# Fitting a helical minibinder to a DUF4325 protein

A histidine, flanked by a tyrosine on one side and a loop on the other, is the most distinctive residue of this binding site. The target is a DUF4325 domain-containing protein from Gammaproteobacteria, and its partner is a 94-residue minibinder. All structures and effects on binding described here are computed predictions, not laboratory measurements.

Target sequence: MFDDLRKIVFQIMSNIFGPFAEDKEAAIKYRNNHLMPAVEQDEDILMDFADVKSAPHSFLSALLATAIGRMGMKAYKKIKIVNAAPEIRETIDYILDENT

Starting binder: SSPEAEQQAQHDAQIISIRRQLIDVQKRFLAEVRRERAAGQKEPSEEERILYKMIKQIISLLKFLMDDLGVKNPEAIRLFEEAKALLKEMEEAM

Predicted starting complex, target first:
């Protein structure tokens, strides 16, 4: 069942961001319309970056910083990032540390 | 028909396909949990807890995508409601 869900997430994420996640406006729309409502309901967040080849700090910050700041230390347990390239994972870890 | 109508039909079909894939997984999950409870296993496994959380998140993410693509197709809406109902059954079975 995990592989089926990963395939579904890949289809969804590729439609939202594409392989070069650069569009801060798209990141802000995702944040406002999906991510922040999930945070307000105290829901866990899973994000799969398998189809994302690059994502600059400005994109990842626009996507995640507000949610992390709202959750505080809970962010480390409630946000699960999977399949991120090493550079993307390092940037996300930096944003987590900055906003907690 | 126009290129815009053709693109909307593609988006509708894509959302319907993804929702059917998700519902298939939800039904298999629910059947597995119910079988384990009937066999006497009283607590969800860690795997089941993770799968439940993933499915819940995917339902929400897929709703966001549906809204972003402007999908208002009645079958897509029906499948969204079915996925939410199955999520409730999954939670109750756990």
């Amino acid at each position: 069942m995990f592989d089926d869900l990963r395939k579904i997430v890949f289809q969804i994420m590729s439609n939202i961001f594409g392989p070069f996640a650069e569009d801060k406006e798209a990141a802000i729309k995702y944040r406002n319309n999906h991510l922040m409502p999930a945070v307000e309901q105290d829901e866990d967040i899973l994000m799969d970056f398998a189809d994302v080849k690059s994502a600059p700090h400005s994109f990842l910050s626009a996507l995640l910083a507000t949610a992390i700041g709202r959750m505080g230390m809970k962010a480390y347990k409630k946000i699960k990032i999977v399949n991120a390239a090493p550079e993307i994972r390092e940037t996300i870890d930096y944003i987590l540390d900055e906003n907690t | 028909s126009s290129p815009e109508a053709e693109q909307q039909a593609q988006h509708d079909a894509q959302i319907i396909s993804i929702r059917r894939q998700l519902i298939d997984v939800q039904k298999r999950f629910l059947a597995e949990v119910r079988r384990e409870r009937a066999a006497g296993q009283k607590e969800p496994s860690e795997e089941e807890r993770i799968l439940y959380k993933m499915i819940k998140q995917i339902i929400s993410l897929l709703k966001f995508l549906m809204d972003d693509l402007g999908v208002k197709n009645p079958e897509a809406i029906r499948l969204f409601e079915e996925a939410k109902a199955l999520l409730k059954e999954m939670e109750e079975a756990m």

Two binder helices form the starting interface. Helix 1 runs along the target from Met1 to Asn15, mixing nonpolar contacts with hydrogen bonds. Helix 2 covers the target's hydrophobic Phe2, Leu5, Val9 and Ile12 and also reaches its Tyr30, His34 and Glu43. Each mutant is made from the running best, initially this starting binder.

## 1. L51M, Q57Y and L61K

Against the running best, this triple mutant likely loses heavily on binding. No reliable complex is predicted. Binder Leu61 had rested on target Ile12, Tyr30 and His34, where burying a lysine could be costly, but the three edits cannot be separated.

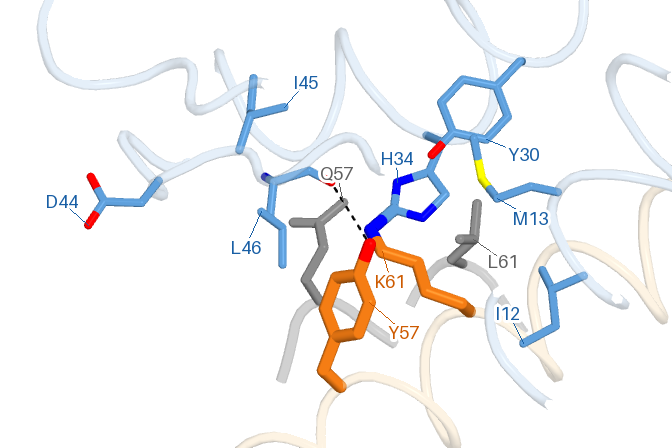
Binder edits L61K and Q57Y, with old side chains gray, new ones orange, and target residues including Ile12, Tyr30, His34 and Leu46 blue. Throughout, dashed lines are the polar contacts of just the one model drawn; the text counts only contacts that most of the models share.

## 2. L51N

In the L51N mutant, the binder's predicted hold on the target is stronger. The leucine touched target Met1 and Phe2, whereas the asparagine touches Met1 and Leu5. Elsewhere, binder Gln57 gains a hydrogen bond to the backbone of target Leu46, and binder Ile58 reaches target Ile8, while some other contacts lapse. The benefit may come from a small reseating of the helices. L51N is carried forward.

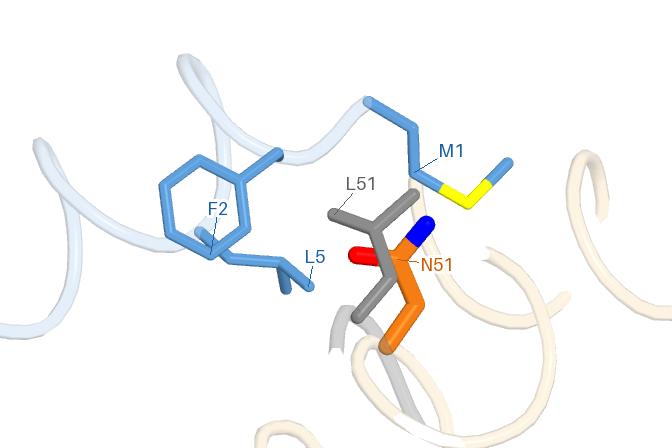
Binder edit L51N beside target Met1, Phe2 and Leu5.

## 3. Q14L

Carrying Q14L, the modelled complex appears about as stable as the running best. A hydrogen bond to target Asn15 gives way to packing against the same residue, which suggests that this bond is dispensable. The binder keeps Gln14.

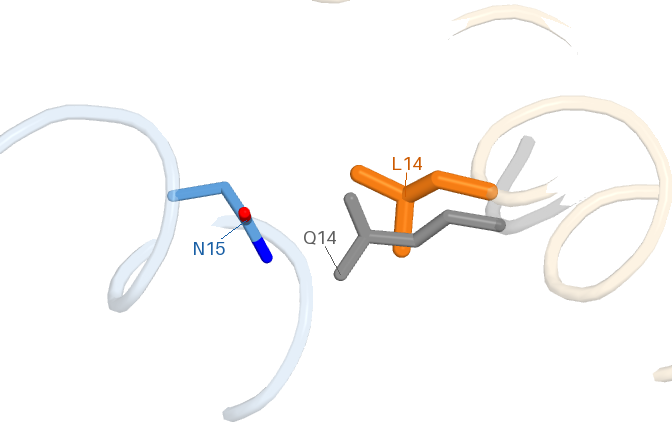
Binder edit Q14L beside target Asn15.

## 4. Q57F, L61Y and F64I

With Q57F, L61Y and F64I in place, the binder is expected to bind far worse. It finds no dependable placement. Phenylalanine cannot reproduce the hydrogen bond of binder Gln57, tyrosine may crowd the space around binder Leu61, and isoleucine lacks the broad ring of binder Phe64. Any of these could contribute.

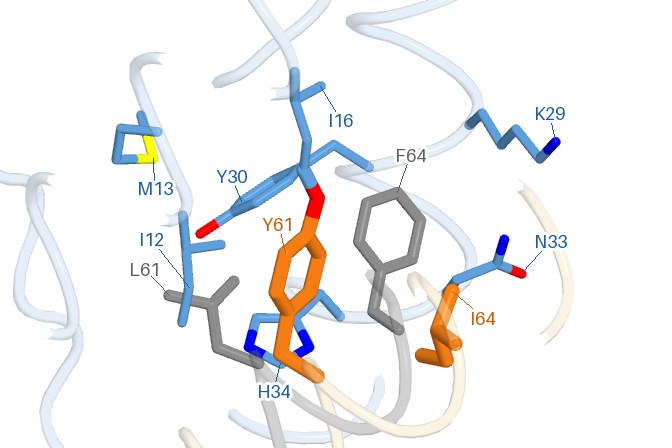
Binder edits L61Y and F64I among target Ile12, Ile16, Tyr30 and His34.

## 5. I58F

I58F likely binds far more weakly than the running best. Binder Ile58 sat against target Leu5, Ile8 and Val9, and the mutant has no credible docked arrangement. Both side chains are hydrophobic, so the probable problem is shape: a large, rigid ring may hold the helices apart.

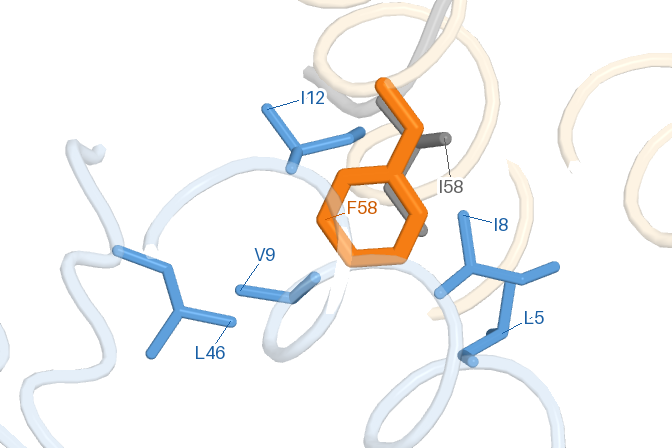
Binder edit I58F with target Leu5, Ile8, Val9, Ile12 and Leu46.

## 6. L22Y

In the L22Y mutant, the predicted hold on the target is much weaker. Binder Leu22 only grazed target Leu5 and Ile8, yet with tyrosine the whole binding geometry becomes uncertain. A lightly contacting position may still lack room for a larger, more polar residue.

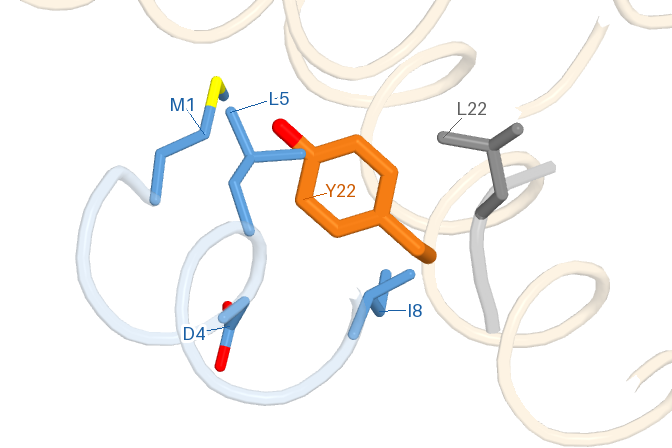
Binder edit L22Y, laid onto the earlier design's pose, near target Met1, Asp4, Leu5 and Ile8.

## 7. Q26M

Carrying Q26M, the computed complex looks about as stable as the running best. Neither side chain makes lasting contact with the target. Farther away, binder Asp68 gains a hydrogen bond to target Asn33 while binder Gln14 loses its bond to target Asn15. The edit is not kept.

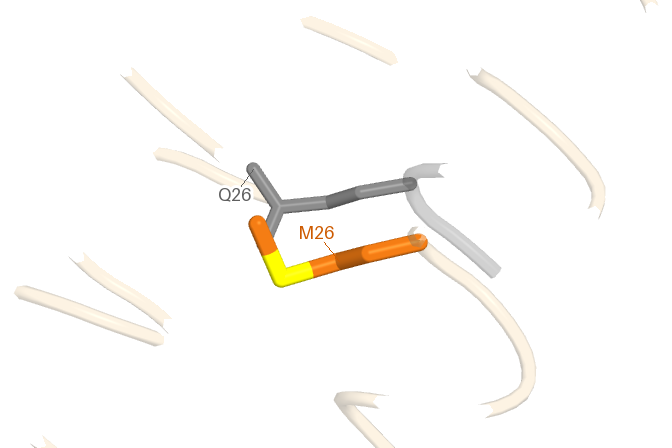
Binder edit Q26M, with no target residue close enough to draw.

## 8. Q21Y

With Q21Y in place, predicted binding is far worse. Binder Gln21 both packed against target Ile8 and hydrogen-bonded to target Gln11, and no convincing complex emerges with tyrosine. Its ring probably cannot combine those two roles in the same space.

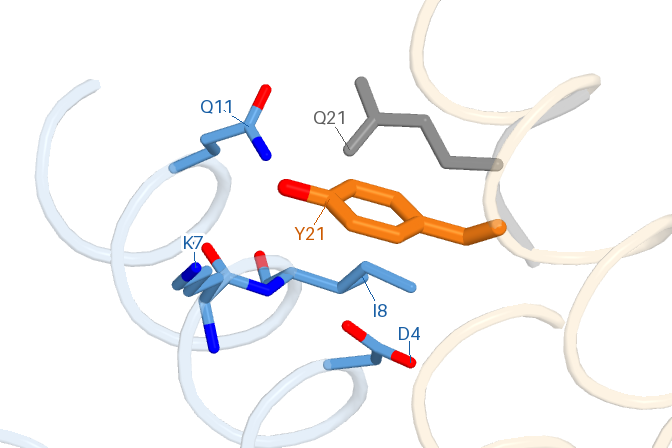
Binder edit Q21Y, overlaid on the earlier pose, near target Asp4, Lys7, Ile8 and Gln11.

## 9. Q57H

Against the running best, Q57H likely loses on binding. Binder Gln57 lay against target Ile45 and Leu46 and hydrogen-bonded to the latter's backbone. The histidine leans on target His34 instead. Although polar, it seems to lack the reach or geometry to engage the strand.

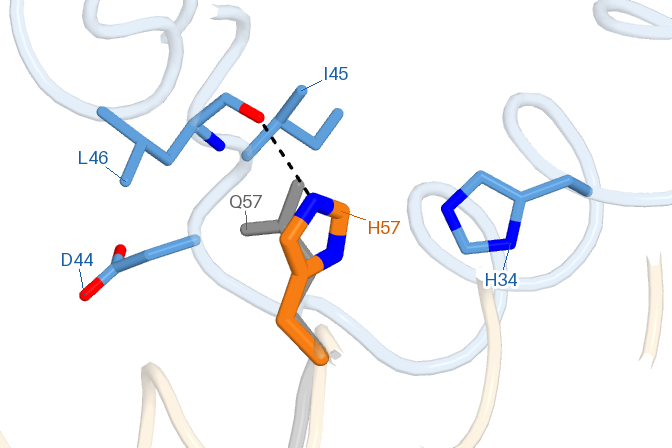
Binder edit Q57H with target His34, Asp44, Ile45 and Leu46.

## 10. K56Y, F64I and L65T

In this triple mutant, the modelled hold is much weaker. The binder cannot be placed with confidence. The edits remove its Lys56 salt bridge to target Glu43, its Phe64 ring against target Tyr30 and neighbours, and its Leu65 side chain over target Ile12. F64I has now appeared in two poor mutants, but neither isolates it.

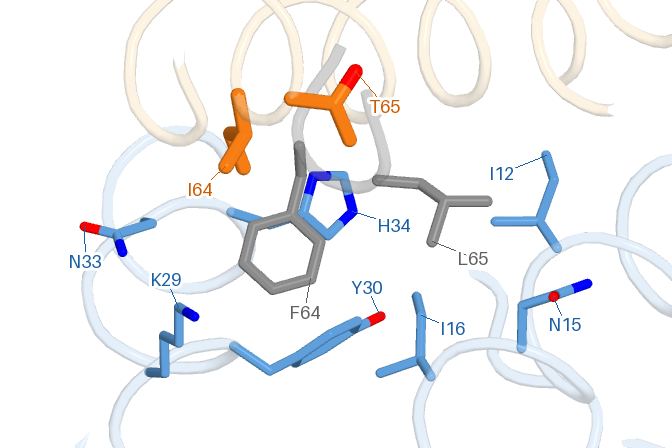
Binder edits F64I and L65T, overlaid on the earlier pose, near target Ile12, Asn15, Tyr30 and His34.

## 11. E48D

Carrying E48D, the complex is predicted to be about as stable as the running best. The edit keeps the charge and shortens a side chain that has no steady contact with the target. Binder Gln57 loses its packing against target Leu46 but retains the hydrogen bond. The running best stands.

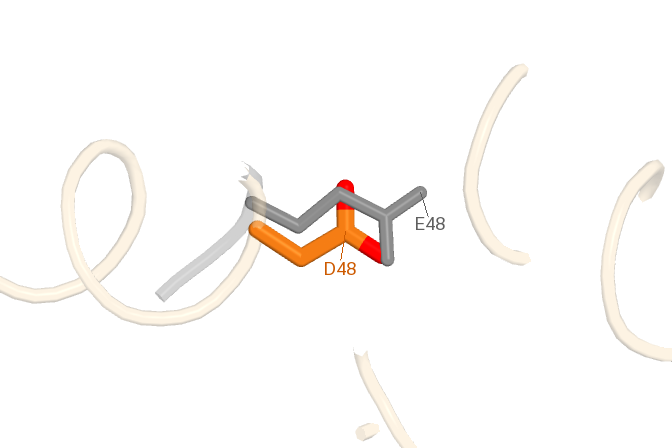
Binder edit E48D, with no target residue within drawing distance.

## 12. Q21Y, L65V and D68P

With Q21Y, L65V and D68P in place, expected binding is far worse. No trustworthy arrangement is found, as with Q21Y alone. Valine may also reach target Ile12 less well, while proline removes the salt bridge from binder Asp68 to target Lys29 and could distort helix 2.

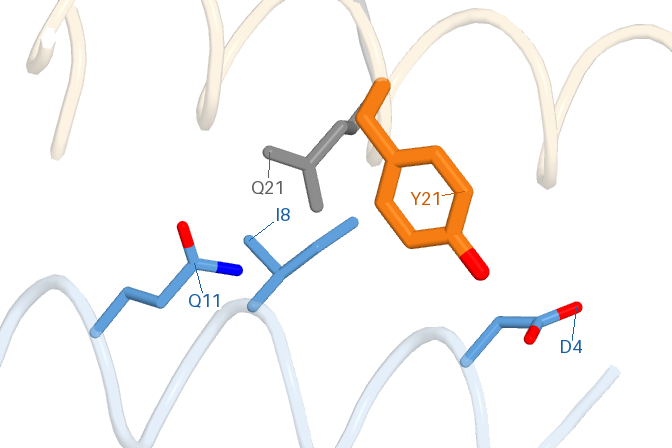
Binder edit Q21Y, overlaid on the earlier pose, beside target Asp4, Ile8 and Gln11.

## 13. Q57M

Against the running best, Q57M likely loses on binding by a wide margin. The prediction settles on no clear complex. Methionine is flexible and roughly as long as glutamine but has no amide, which points to the hydrogen bond with the target's Leu46 backbone as the missing feature.

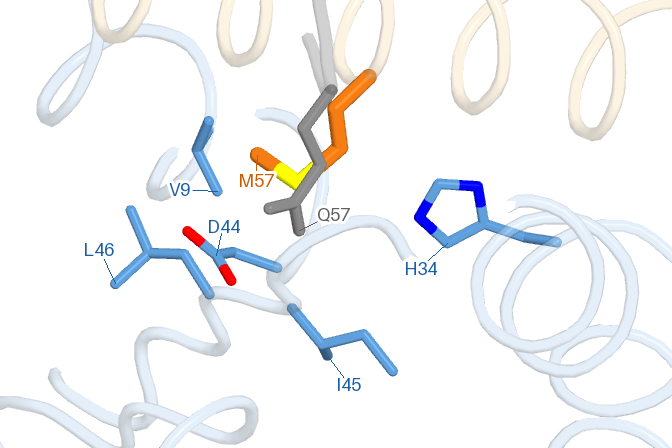
Binder edit Q57M with target Val9, His34, Asp44, Ile45 and Leu46.

## 14. Q57L

In the Q57L mutant, the computed hold is much weaker. Again the docking is unresolved. Like methionine, leucine might cover the target's backbone without offering it a hydrogen-bond partner. That would also fit the milder loss with polar histidine.

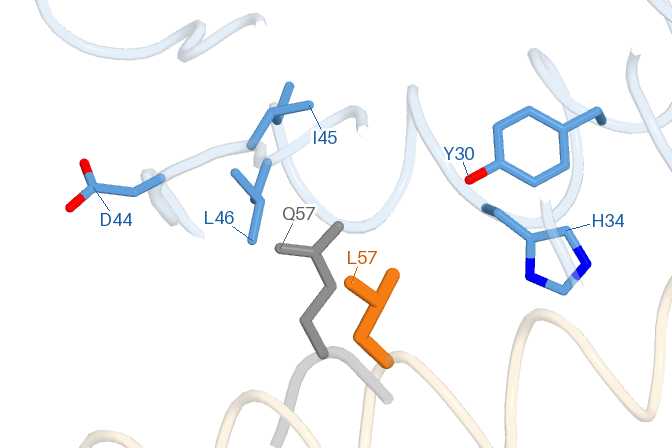
Binder edit Q57L with target Tyr30, His34, Asp44, Ile45 and Leu46.

## 15. M54L

Carrying M54L, the modelled complex appears more stable than the running best. The methionine touched target Phe2, Leu5, Arg6 and Leu46. Here the leucine keeps only Phe2 and Leu5, while binder Leu61 gains target Met13. Contacts alone do not explain the improvement, but leucine is less flexible and may pay less to settle into this hydrophobic patch. M54L joins L51N in the running best.

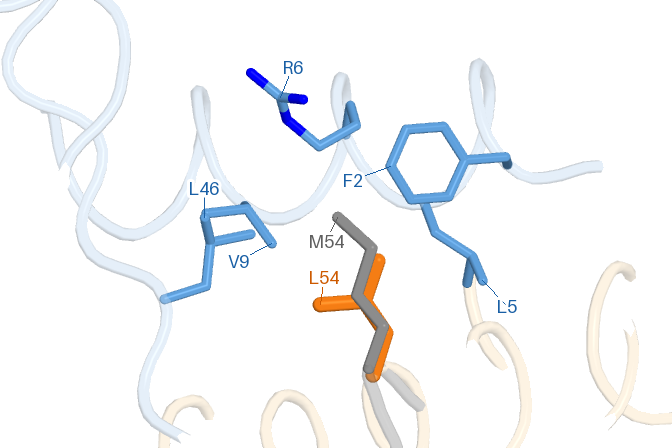
Binder edit M54L with target Phe2, Leu5, Arg6, Val9 and Leu46.

## 16. Q21V, I55Y and Q57M

With Q21V, I55Y and Q57M in place, the binder is predicted to bind far worse. It has no well-defined position on the target. Two hydrogen-bonding glutamines are gone, and a bulky ring replaces binder Ile55 against target Leu5. Q57M was already very damaging alone, so this says little about the other edits.

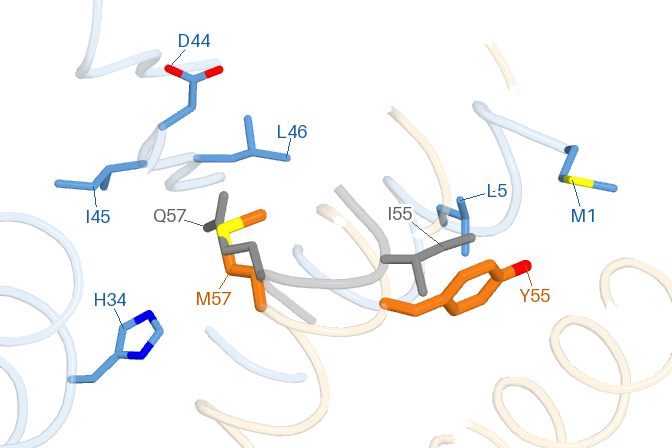
Binder edits Q57M and I55Y near target Met1, Leu5, His34 and Leu46.

## 17. I18Y, E48I and L62V

Against the running best, this combination likely wins on binding. Binder Tyr18 preserves the isoleucine's packing against target Gln11 and Ile12 and adds a hydrogen bond to target Asn15. Binder position 48 stays off the interface, binder Val62 only brushes the target Ile12 that leucine had packed against, and binder Ser60 loses its bond to target His34. The tyrosine is a plausible contributor, but this mutant cannot apportion credit. All three edits are carried forward.

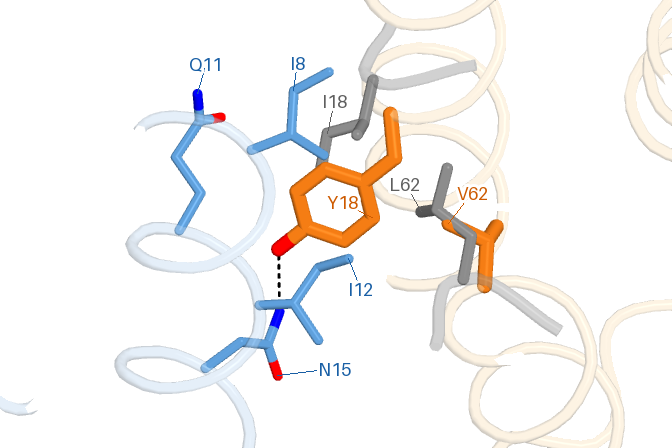
Binder edits I18Y and L62V with target Ile8, Gln11, Ile12 and Asn15.

## 18. Y18Q

In the Y18Q mutant, the predicted hold is much weaker. Where tyrosine packed and hydrogen-bonded, glutamine merely skims target Ile8, Gln11, Ile12 and Asn15. Binder Gln14 and Gln21 lose their hydrogen bonds too. Since isoleucine also served here, nonpolar bulk probably helps seat helix 1. This does not establish how much tyrosine adds over isoleucine.

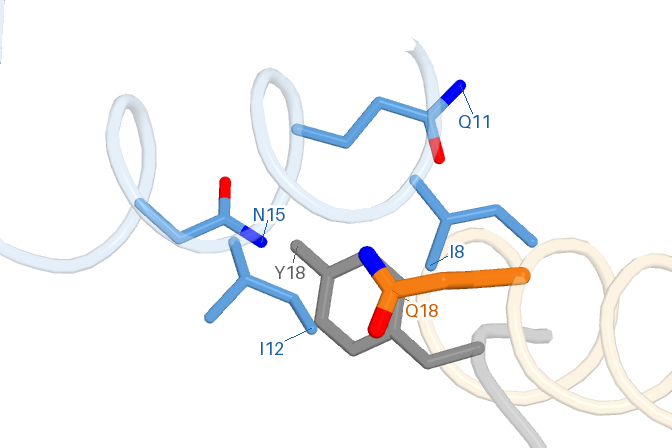
Binder edit Y18Q with target Ile8, Gln11, Ile12 and Asn15.

## What this target wants from a binder

The best design overall is mutant 17, which carries I18Y, E48I, L51N, M54L and L62V. It is predicted to bind far better than the start, with a confidently modelled interface.

Final binder: SSPEAEQQAQHDAQIISYRRQLIDVQKRFLAEVRRERAAGQKEPSEEIRINYKLIKQIISLVKFLMDDLGVKNPEAIRLFEEAKALLKEMEEAM

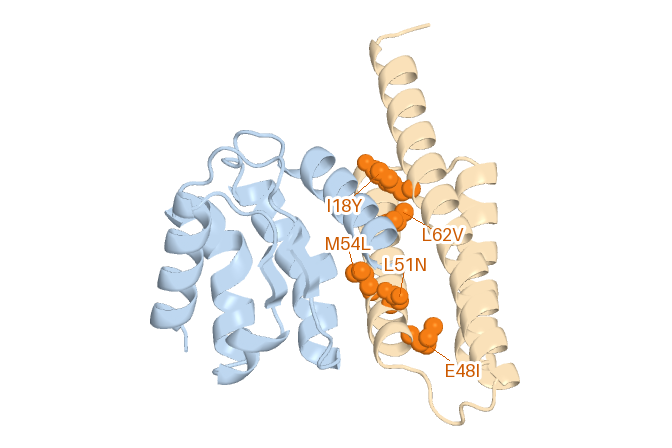
The whole final complex, with the target pale blue, the binder pale orange, and side chains that differ from the start as orange spheres.

The predictions favor a closely fitted aliphatic core. Binder Leu54, Ile58 and Leu61 cover the target's strip of Phe2, Leu5, Val9 and Ile12. Binder Phe64 and Leu65 extend this surface, although positions 61, 64 and 65 were changed only in combinations. Binder position 18 needs a side chain that packs, and tyrosine also reaches target Asn15. Near the target's N-terminus, asparagine is preferred to leucine at binder position 51.

Around the core, the predictions favor two binder glutamines: Gln57, bonded to the backbone of target Leu46, and Gln21, bonded to target Gln11. Binder Arg28, Lys56 and Asp68 add salt bridges to target Asp4, Glu43 and Lys29, whose individual value is untested. Binder positions 14, 26 and 48 tolerate the edits tried.

The predictions argue against aromatic rings at binder positions 21, 22 and 58, against glutamine at 18, and against replacing Gln57, especially with a nonpolar residue.